The starting design is a 120-residue nanobody that sits against the strands of its target, a secreted protein, making contact mainly through CDR2 and CDR3.

The target: MWGDHMRKNRIARTAATALLGLGSIAAFAGTAQAEPIDYVRIELVELHCQKNSEGDHDEAYLKITDANGNAVKVWPGNGIKYQTMGTGYVRSMADGNGNAALVLGKEQARTLTLWDYDSIGGDDKLGATLVTGSEVGAETQWRSVEGSGGVYVIGYRVIDI

The starting nanobody: EVQLVESGGGLVQPGRSLTLSCAASGFTFGDGASGWYRQAPGKQRELVAAILGSQIHYIDSVRGRFTISRDNAKNSIYLQMNSLRPEDTALYYCARENEDGETSDAGTYWGQGTQVTVSS

Predicted starting complex, target first:
């Protein structure tokens, strides 16, 4: 018997049950049809300078654009404004990891934008690339970006969480 | 004054096509990051398609059905939507990231949206 049992399940539970038990009694039903967001995290790996933009070095920092369109600095971490980059330099971006702005849904995307700090005047864009939550996997993604005469490669992974 | 104006939405049957247009005034799309987002009632706004220089990205649910393009001569971006499904029903927004963002958070320019309804 199910009788006992699995009756339906009664899922009368608004047809799509697993989501009950919540604070919002009724409201649950409408939003209950929305699947829970499957989150992933961008793991920053390395920045390679193939050609700095002008002068001897660039003063590089990385921003991510969040779901609301706000740009958030994510590298360097630890209160450091920028890292010097010259042609041939490779720097770990690991100190930028842990920033909540690096979390996104699998159906979402973010823009990573590399900037050259300038204490006088506005900063120059060194390049940008799109990162999507669907890129989840073990392999590092290497994205070549260009801007202001510079050429960089951004390395990252997208991790299921 | 900066303005993004979307057009081309409407009510269509499943399997049909629509073309959305977004015209910019007060700035140029150029090679900067721009794209189409959508928001269904009760859901978060989500990216649909983005274009950045020569890079183009689509979310998985629209890949192969939607095509984003940019026409810099008309200062416009487009979204060709083929094989429309009821789950594509949403308010579609055009967006352009501020290319010359300062060291502070730069805003994104948003249009007011154009409604797409896919229903029998």
């Amino acid at each position: 018997m199910w009788g006992d049992h699995m009756r339906k399940n009664r899922i009368a539970r608004t047809a799509a049950t697993a989501l009950l038990g919540l604070g919002s009694i009724a409201a649950f039903a409408g939003t209950a049809q929305a699947e829970p967001i499957d989150y992933v995290r961008i793991e920053l790996v390395e920045l390679h300078c193939q050609k700095n933009s002008e002068g001897d070095h660039d003063e590089a920092y990385l921003k991510i654009t969040d779901a609301n369109g706000n740009a958030v600095k994510v590298w360097p971490g630890n209160g450091i404004k920028y890292q010097t980059m010259g042609t041939g330099y490779v720097r770990s971006m690991a100190d930028g990891n842990g920033n909540a702005a690096l979390v996104l849904g699998k159906e979402q995307a973010r823009t990573l934008t590399l900037w050259d700090y300038d204490s006088i005047g506005g900063d120059d864009k060194l390049g940008a690339t799109l990162v999507t939550g669907s890129e989840v996997g073990a392999e590092t993604q290497w994205r070549s970006v260009e801007g202001s005469g510079g050429v960089y490669v951004i390395g990252y992974r997208v991790i299921d969480i | 004054e900066v303005q993004l104006v979307e057009s081309g939405g409407g009510l269509v049957q499943p399997g049909r096509s629509l073309t959305l247009s977004c015209a910019a005034s007060g700035f140029t799309f150029g090679d900067g990051a721009s794209g189409w987002y959508r928001q269904a009632p009760g859901k978060q706004r989500e990216l649909v398609a983005a274009i950045l220089g020569s890079q183009i990205h689509y979310i998985d649910s629209v890949r192969g059905r939607f095509t984003i393009s940019r026409d810099n001569a008309k200062n416009s971006i487009y979204l060709q939507m083929n094989s429309l499904r009821p789950e594509d029903t949403a308010l579609y927004y055009c967006a352009r990231e501020n290319e010359d963002g300062e060291t502070s958070d730069a805003g994104t320019y948003w249009g007011q949206g154009t409604q797409v309804t896919v229903s029998s």

Residues are numbered sequentially along each chain, not by an antibody scheme. In CDR2, Ala50 rests on target Leu130, Leu52 covers target Ala128, Thr129 and Leu130, Gln55 hydrogen-bonds to target Thr129, and His57 leans on target Thr132. In CDR3, Glu97 hydrogen-bonds to target Thr65 and lies against target Thr111, while Thr108 bonds to the backbone of target Gly69.

Every structure and outcome here is a computed prediction, unchecked by experiment. Each design is made from the best one so far, the baseline, and compared with it.

What does L52R do in CDR2? It comes out far behind in the prediction. Leucine covers target Ala128, Thr129 and Leu130, but with arginine the nanobody cannot be placed reliably. A long, charged side chain probably suits this largely nonpolar patch poorly.

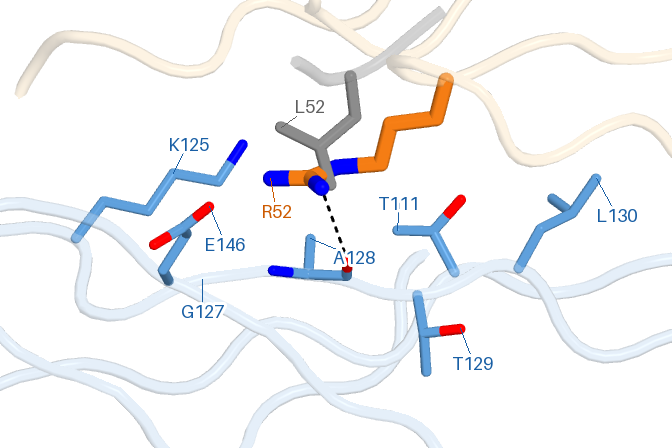
L52R beside target Ala128, Thr129 and Leu130, with the old side chain in gray, the new one in orange and target residues in blue. Only one of the repeated predictions is pictured each time, with dashes for its possible hydrogen bonds; a bond that most other predictions lack is treated as absent in the text.

Does I59V, further along CDR2, make a difference? Predicted binding is about the same, so the baseline stays. The pose shifts, but both isoleucine and valine only graze target Glu107, which suggests that this small trim removes little of value.

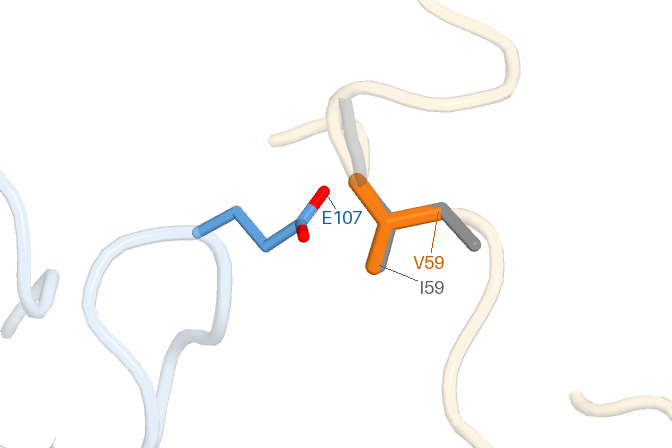
I59V near target Glu107, with the old binder laid onto the new pose.

How does L52I, which swaps leucine for its isomer, fare? Predicted binding is weaker. The fit over target Ala128 to Leu130 gives way to an uncertain placement. Isoleucine is just as hydrophobic but branches closer to the backbone, so shape seems to matter here too.

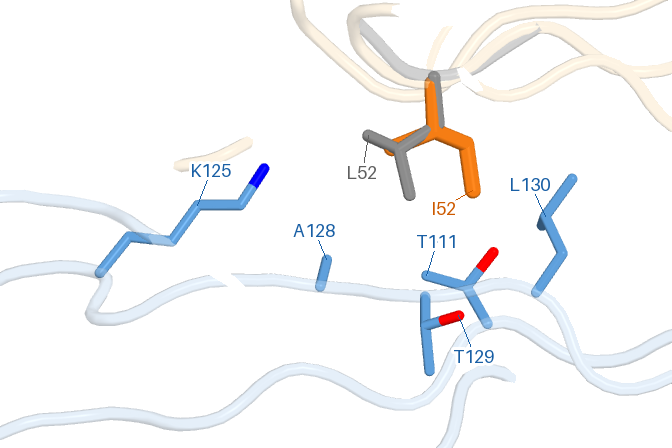
L52I laid onto the earlier pose, by target Ala128, Thr129 and Leu130.

What about two aromatic replacements, Q55Y+D105W? The pair falls far behind in the prediction. Binder Gln55 has a hydrogen bond to target Thr129, while Asp105 in CDR3 has no consistent partner, and the new design finds no dependable pose. Losing that bond or adding bulk could be responsible, but the two replacements cannot be separated.

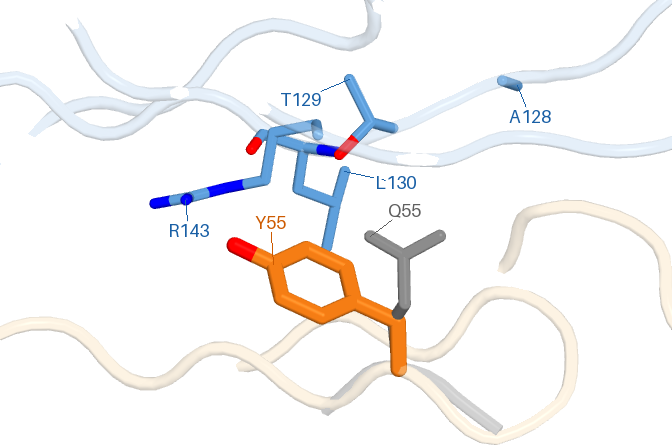
Q55Y laid onto the earlier pose, near target Thr129, Leu130 and Arg143.

What happens with E97N in CDR3? It comes out behind in the prediction. Glutamate reaches target Thr65 and Thr111, whereas asparagine leaves the docking unresolved. The shorter, neutral side chain may be unable to make the same polar contacts.

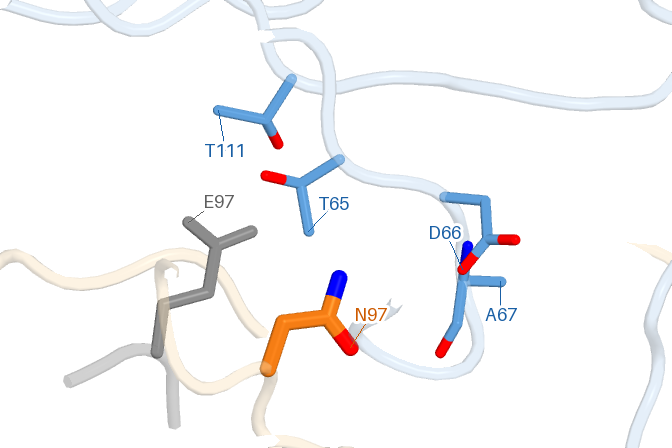
E97N with target Thr65, Asp66, Ala67 and Thr111.

Where does L52S+E99M land? Predicted binding is weaker, and the nanobody's position becomes doubtful. Serine is probably too small and polar to replace leucine over target Ala128 to Leu130. Glu99 in CDR3 only brushes target Trp115 and Lys125, though its change to methionine may also contribute.

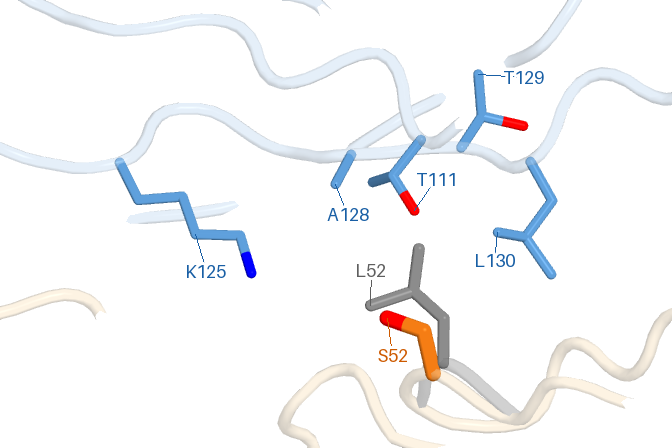
L52S laid onto the earlier pose, by target Ala128, Thr129 and Leu130.

What if E97R reverses a charge in CDR3? Predicted binding is much weaker. No clear arrangement replaces glutamate's contacts with target Thr65 and Thr111. Arginine has ample length, so this and the asparagine result suggest a preference for glutamate's combination of reach and negative charge.

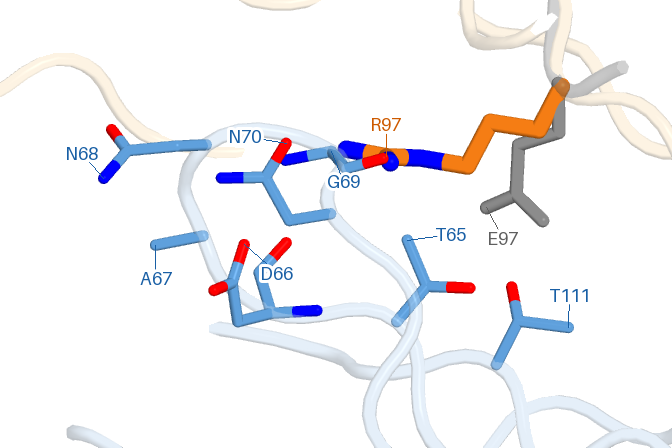
E97R laid onto the earlier pose, near target Thr65, Asp66 and Thr111.

How does H57F, exchanging one CDR2 ring for another, compare? It comes out ahead in the prediction and becomes the baseline. Histidine leans on target Thr132, while phenylalanine, in a shifted pose, also lies against target Gln108 and Ala109. The larger, nonpolar ring appears to cover this surface more fully.

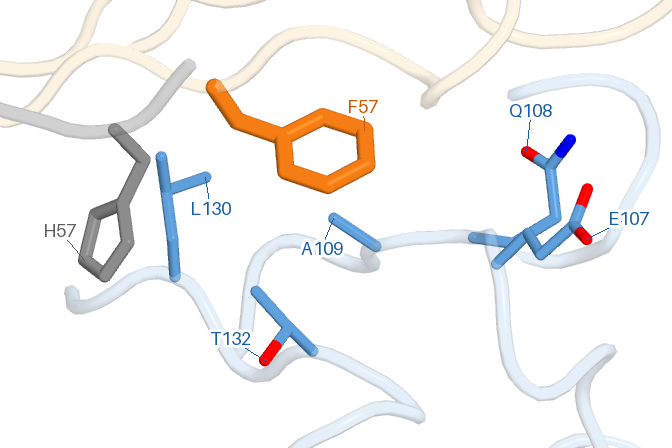
H57F among target Gln108, Ala109 and Thr132.

What does adding a hydroxyl with F57Y do? Predicted binding is weaker than with phenylalanine. The pose moves, and the ring trades target Gln108, Ala109 and Thr132 for target Leu130, against which binder Gln55 no longer rests. The hydroxyl may be hard to accommodate at the original site.

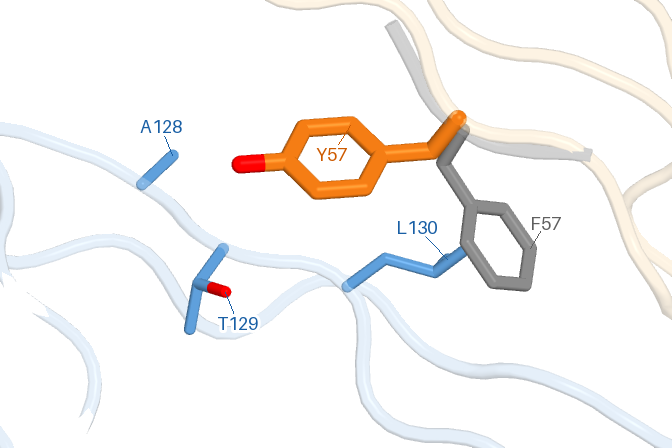
F57Y by target Ala128, Thr129 and Leu130, with the old binder laid onto the new pose.

And what about an amide there, with F57N? This design trails far behind in the prediction, so Phe57 stays. The contacts with target Gln108, Ala109 and Thr132 give way to an unsettled pose. Taken together, the variants suggest that this position prefers a wholly nonpolar ring.

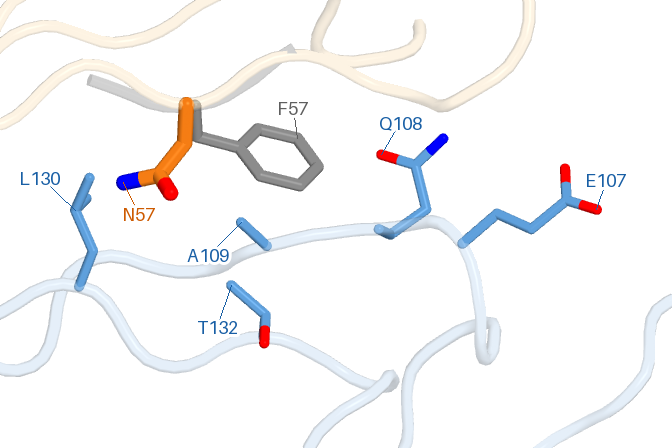
F57N laid onto the earlier pose, near target Gln108, Ala109 and Thr132.

What comes of G32D+D100S, in CDR1 and CDR3? Predicted binding is stronger, and both replacements join the baseline. Where glycine hardly reached target Lys125, Asp32 forms a salt bridge with it. Binder Asp100 only skimmed target Trp115, Gly122 and Asp123, whereas Ser100 hydrogen-bonds through its backbone to target Lys63. The pose shifts, and binder Thr108 gains a hydrogen bond to target Asn70. Pairing opposite charges and removing an acid near target Asp123 could both help, but neither replacement is tested alone.

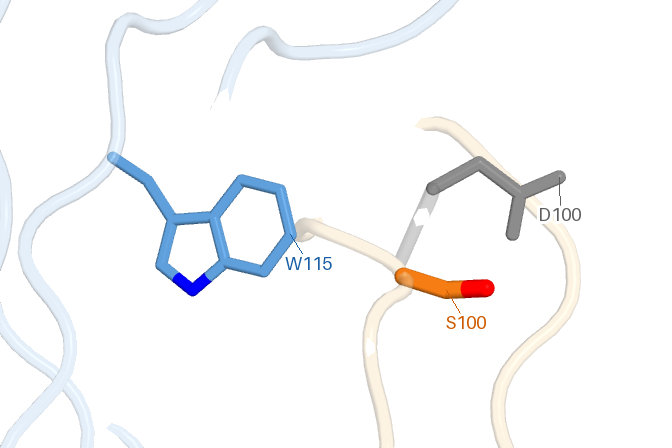
D100S near target Trp115, with the old binder laid onto the new pose.

How does D32Q+E102T fare? It drops far behind in the prediction. The salt bridge to target Lys125 becomes a hydrogen bond from neutral glutamine. In CDR3, Glu102 rests on target Tyr61 and bonds through its backbone to target Tyr61 and Asp123, while threonine only grazes these and target Lys63. As the pose shifts, binder Tyr37 loses its contact with target Asn68, and binder Thr108 its bond to target Asn70. Either replacement could account for the decline.

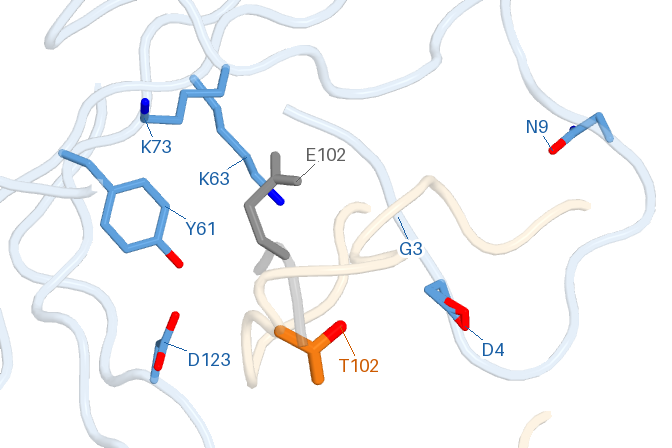
E102T with target Tyr61, Lys63 and Asp123.

What is the effect of Q55I+S100Q? Predicted binding is much weaker, with no reliable placement. In the baseline, binder Gln55 hydrogen-bonds to target Thr129 and the backbone of target Leu130, and the backbone of binder Ser100 bonds to target Lys63. Isoleucine's side chain cannot form hydrogen bonds, a plausible cause, although the larger Gln100 may also interfere.

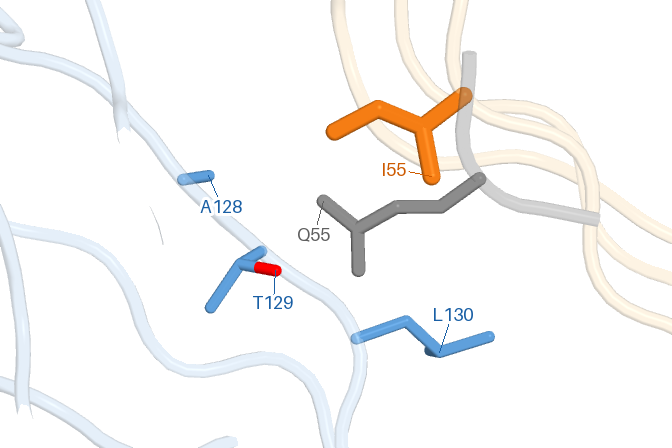
Q55I beside target Ala128, Thr129 and Leu130.

What if E99R reverses a charge at the edge of the interface? The design comes out ahead in the prediction and becomes the baseline. Arginine, like glutamate, only brushes target Trp115 and Lys125, so its own contacts do not explain the result. The gain may come from the shifted pose, in which binder Arg45 bonds to the backbone of target Asn68, binder Ala50 rests on target Leu130 and binder Glu97 lies against target Thr113. Binder Thr108 gives up its bond to target Asn70.

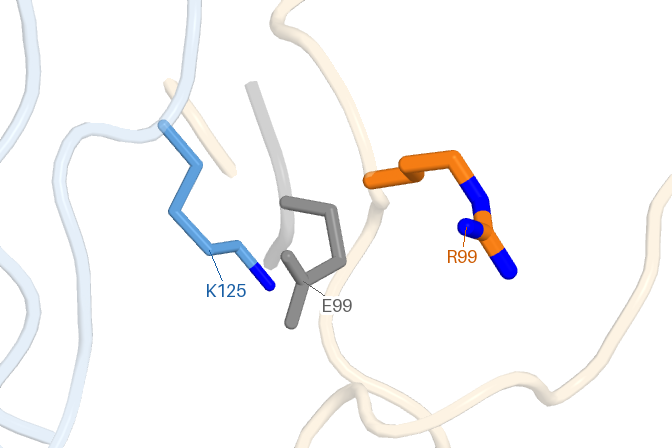
E99R near target Lys125, with the old binder laid onto the new pose.

What does R99V do at the same position? Predicted binding is much weaker, so Arg99 stays. Valine keeps only a faint contact with target Trp115, and the pose moves. Binder Leu47 and Ala50 lose their contacts with target Ala109 and Leu130, respectively, while binder Glu97 exchanges a hydrogen bond to target Thr113 for contacts with target Thr65 and Thr111. Position 99 seems to act indirectly, by influencing how the nanobody sits.

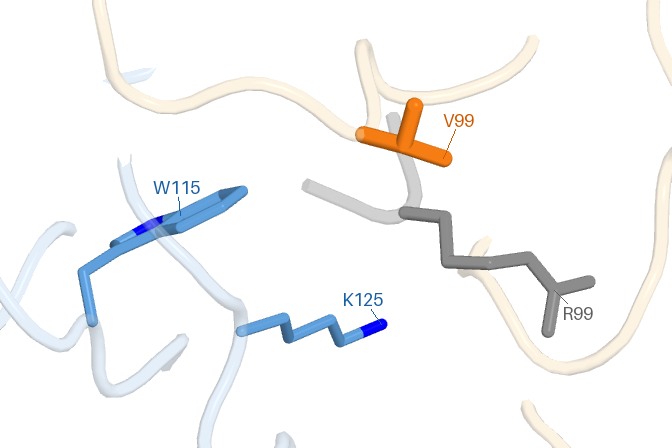
R99V with target Trp115 and Lys125.

The best design overall carries G32D+H57F+E99R+D100S. It comes out far ahead of the start in the prediction, with a confidently modelled interface.

The final nanobody: EVQLVESGGGLVQPGRSLTLSCAASGFTFGDDASGWYRQAPGKQRELVAAILGSQIFYIDSVRGRFTISRDNAKNSIYLQMNSLRPEDTALYYCARENRSGETSDAGTYWGQGTQVTVSS

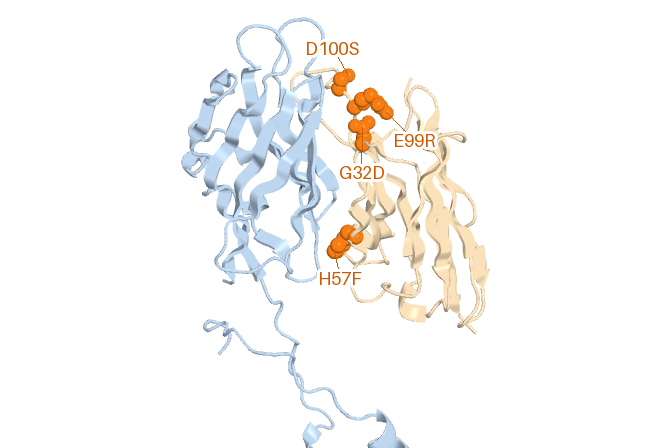
The final complex, with the target in pale blue, the binder in pale orange and the side chains that differ from the start as orange spheres.

Against this target, the predictions favor a well-fitted nonpolar surface in CDR2, with Ala50 and Leu52 over the strand bearing target Leu130, and Phe57 against target Gln108, Ala109 and Thr132. Beside them, Gln55 supplies hydrogen bonds to target Thr129 and Leu130. They also favor acids at binder positions 32 and 97, both of which form salt bridges with target Lys125 in the final model. Arg99 appears to help the overall seating, and a small, neutral Ser100 is favored in combination with Asp32. Framework residues Tyr37, Arg45 and Trp110 complete the interface around target Asn68 and Gly69.

The predictions argue against a charged or differently branched residue at binder position 52, a polar group at 57, asparagine or arginine at 97, and valine at 99. Replacing binder Asp32, Gln55 or Glu102 also looks risky, though that evidence comes only from paired replacements.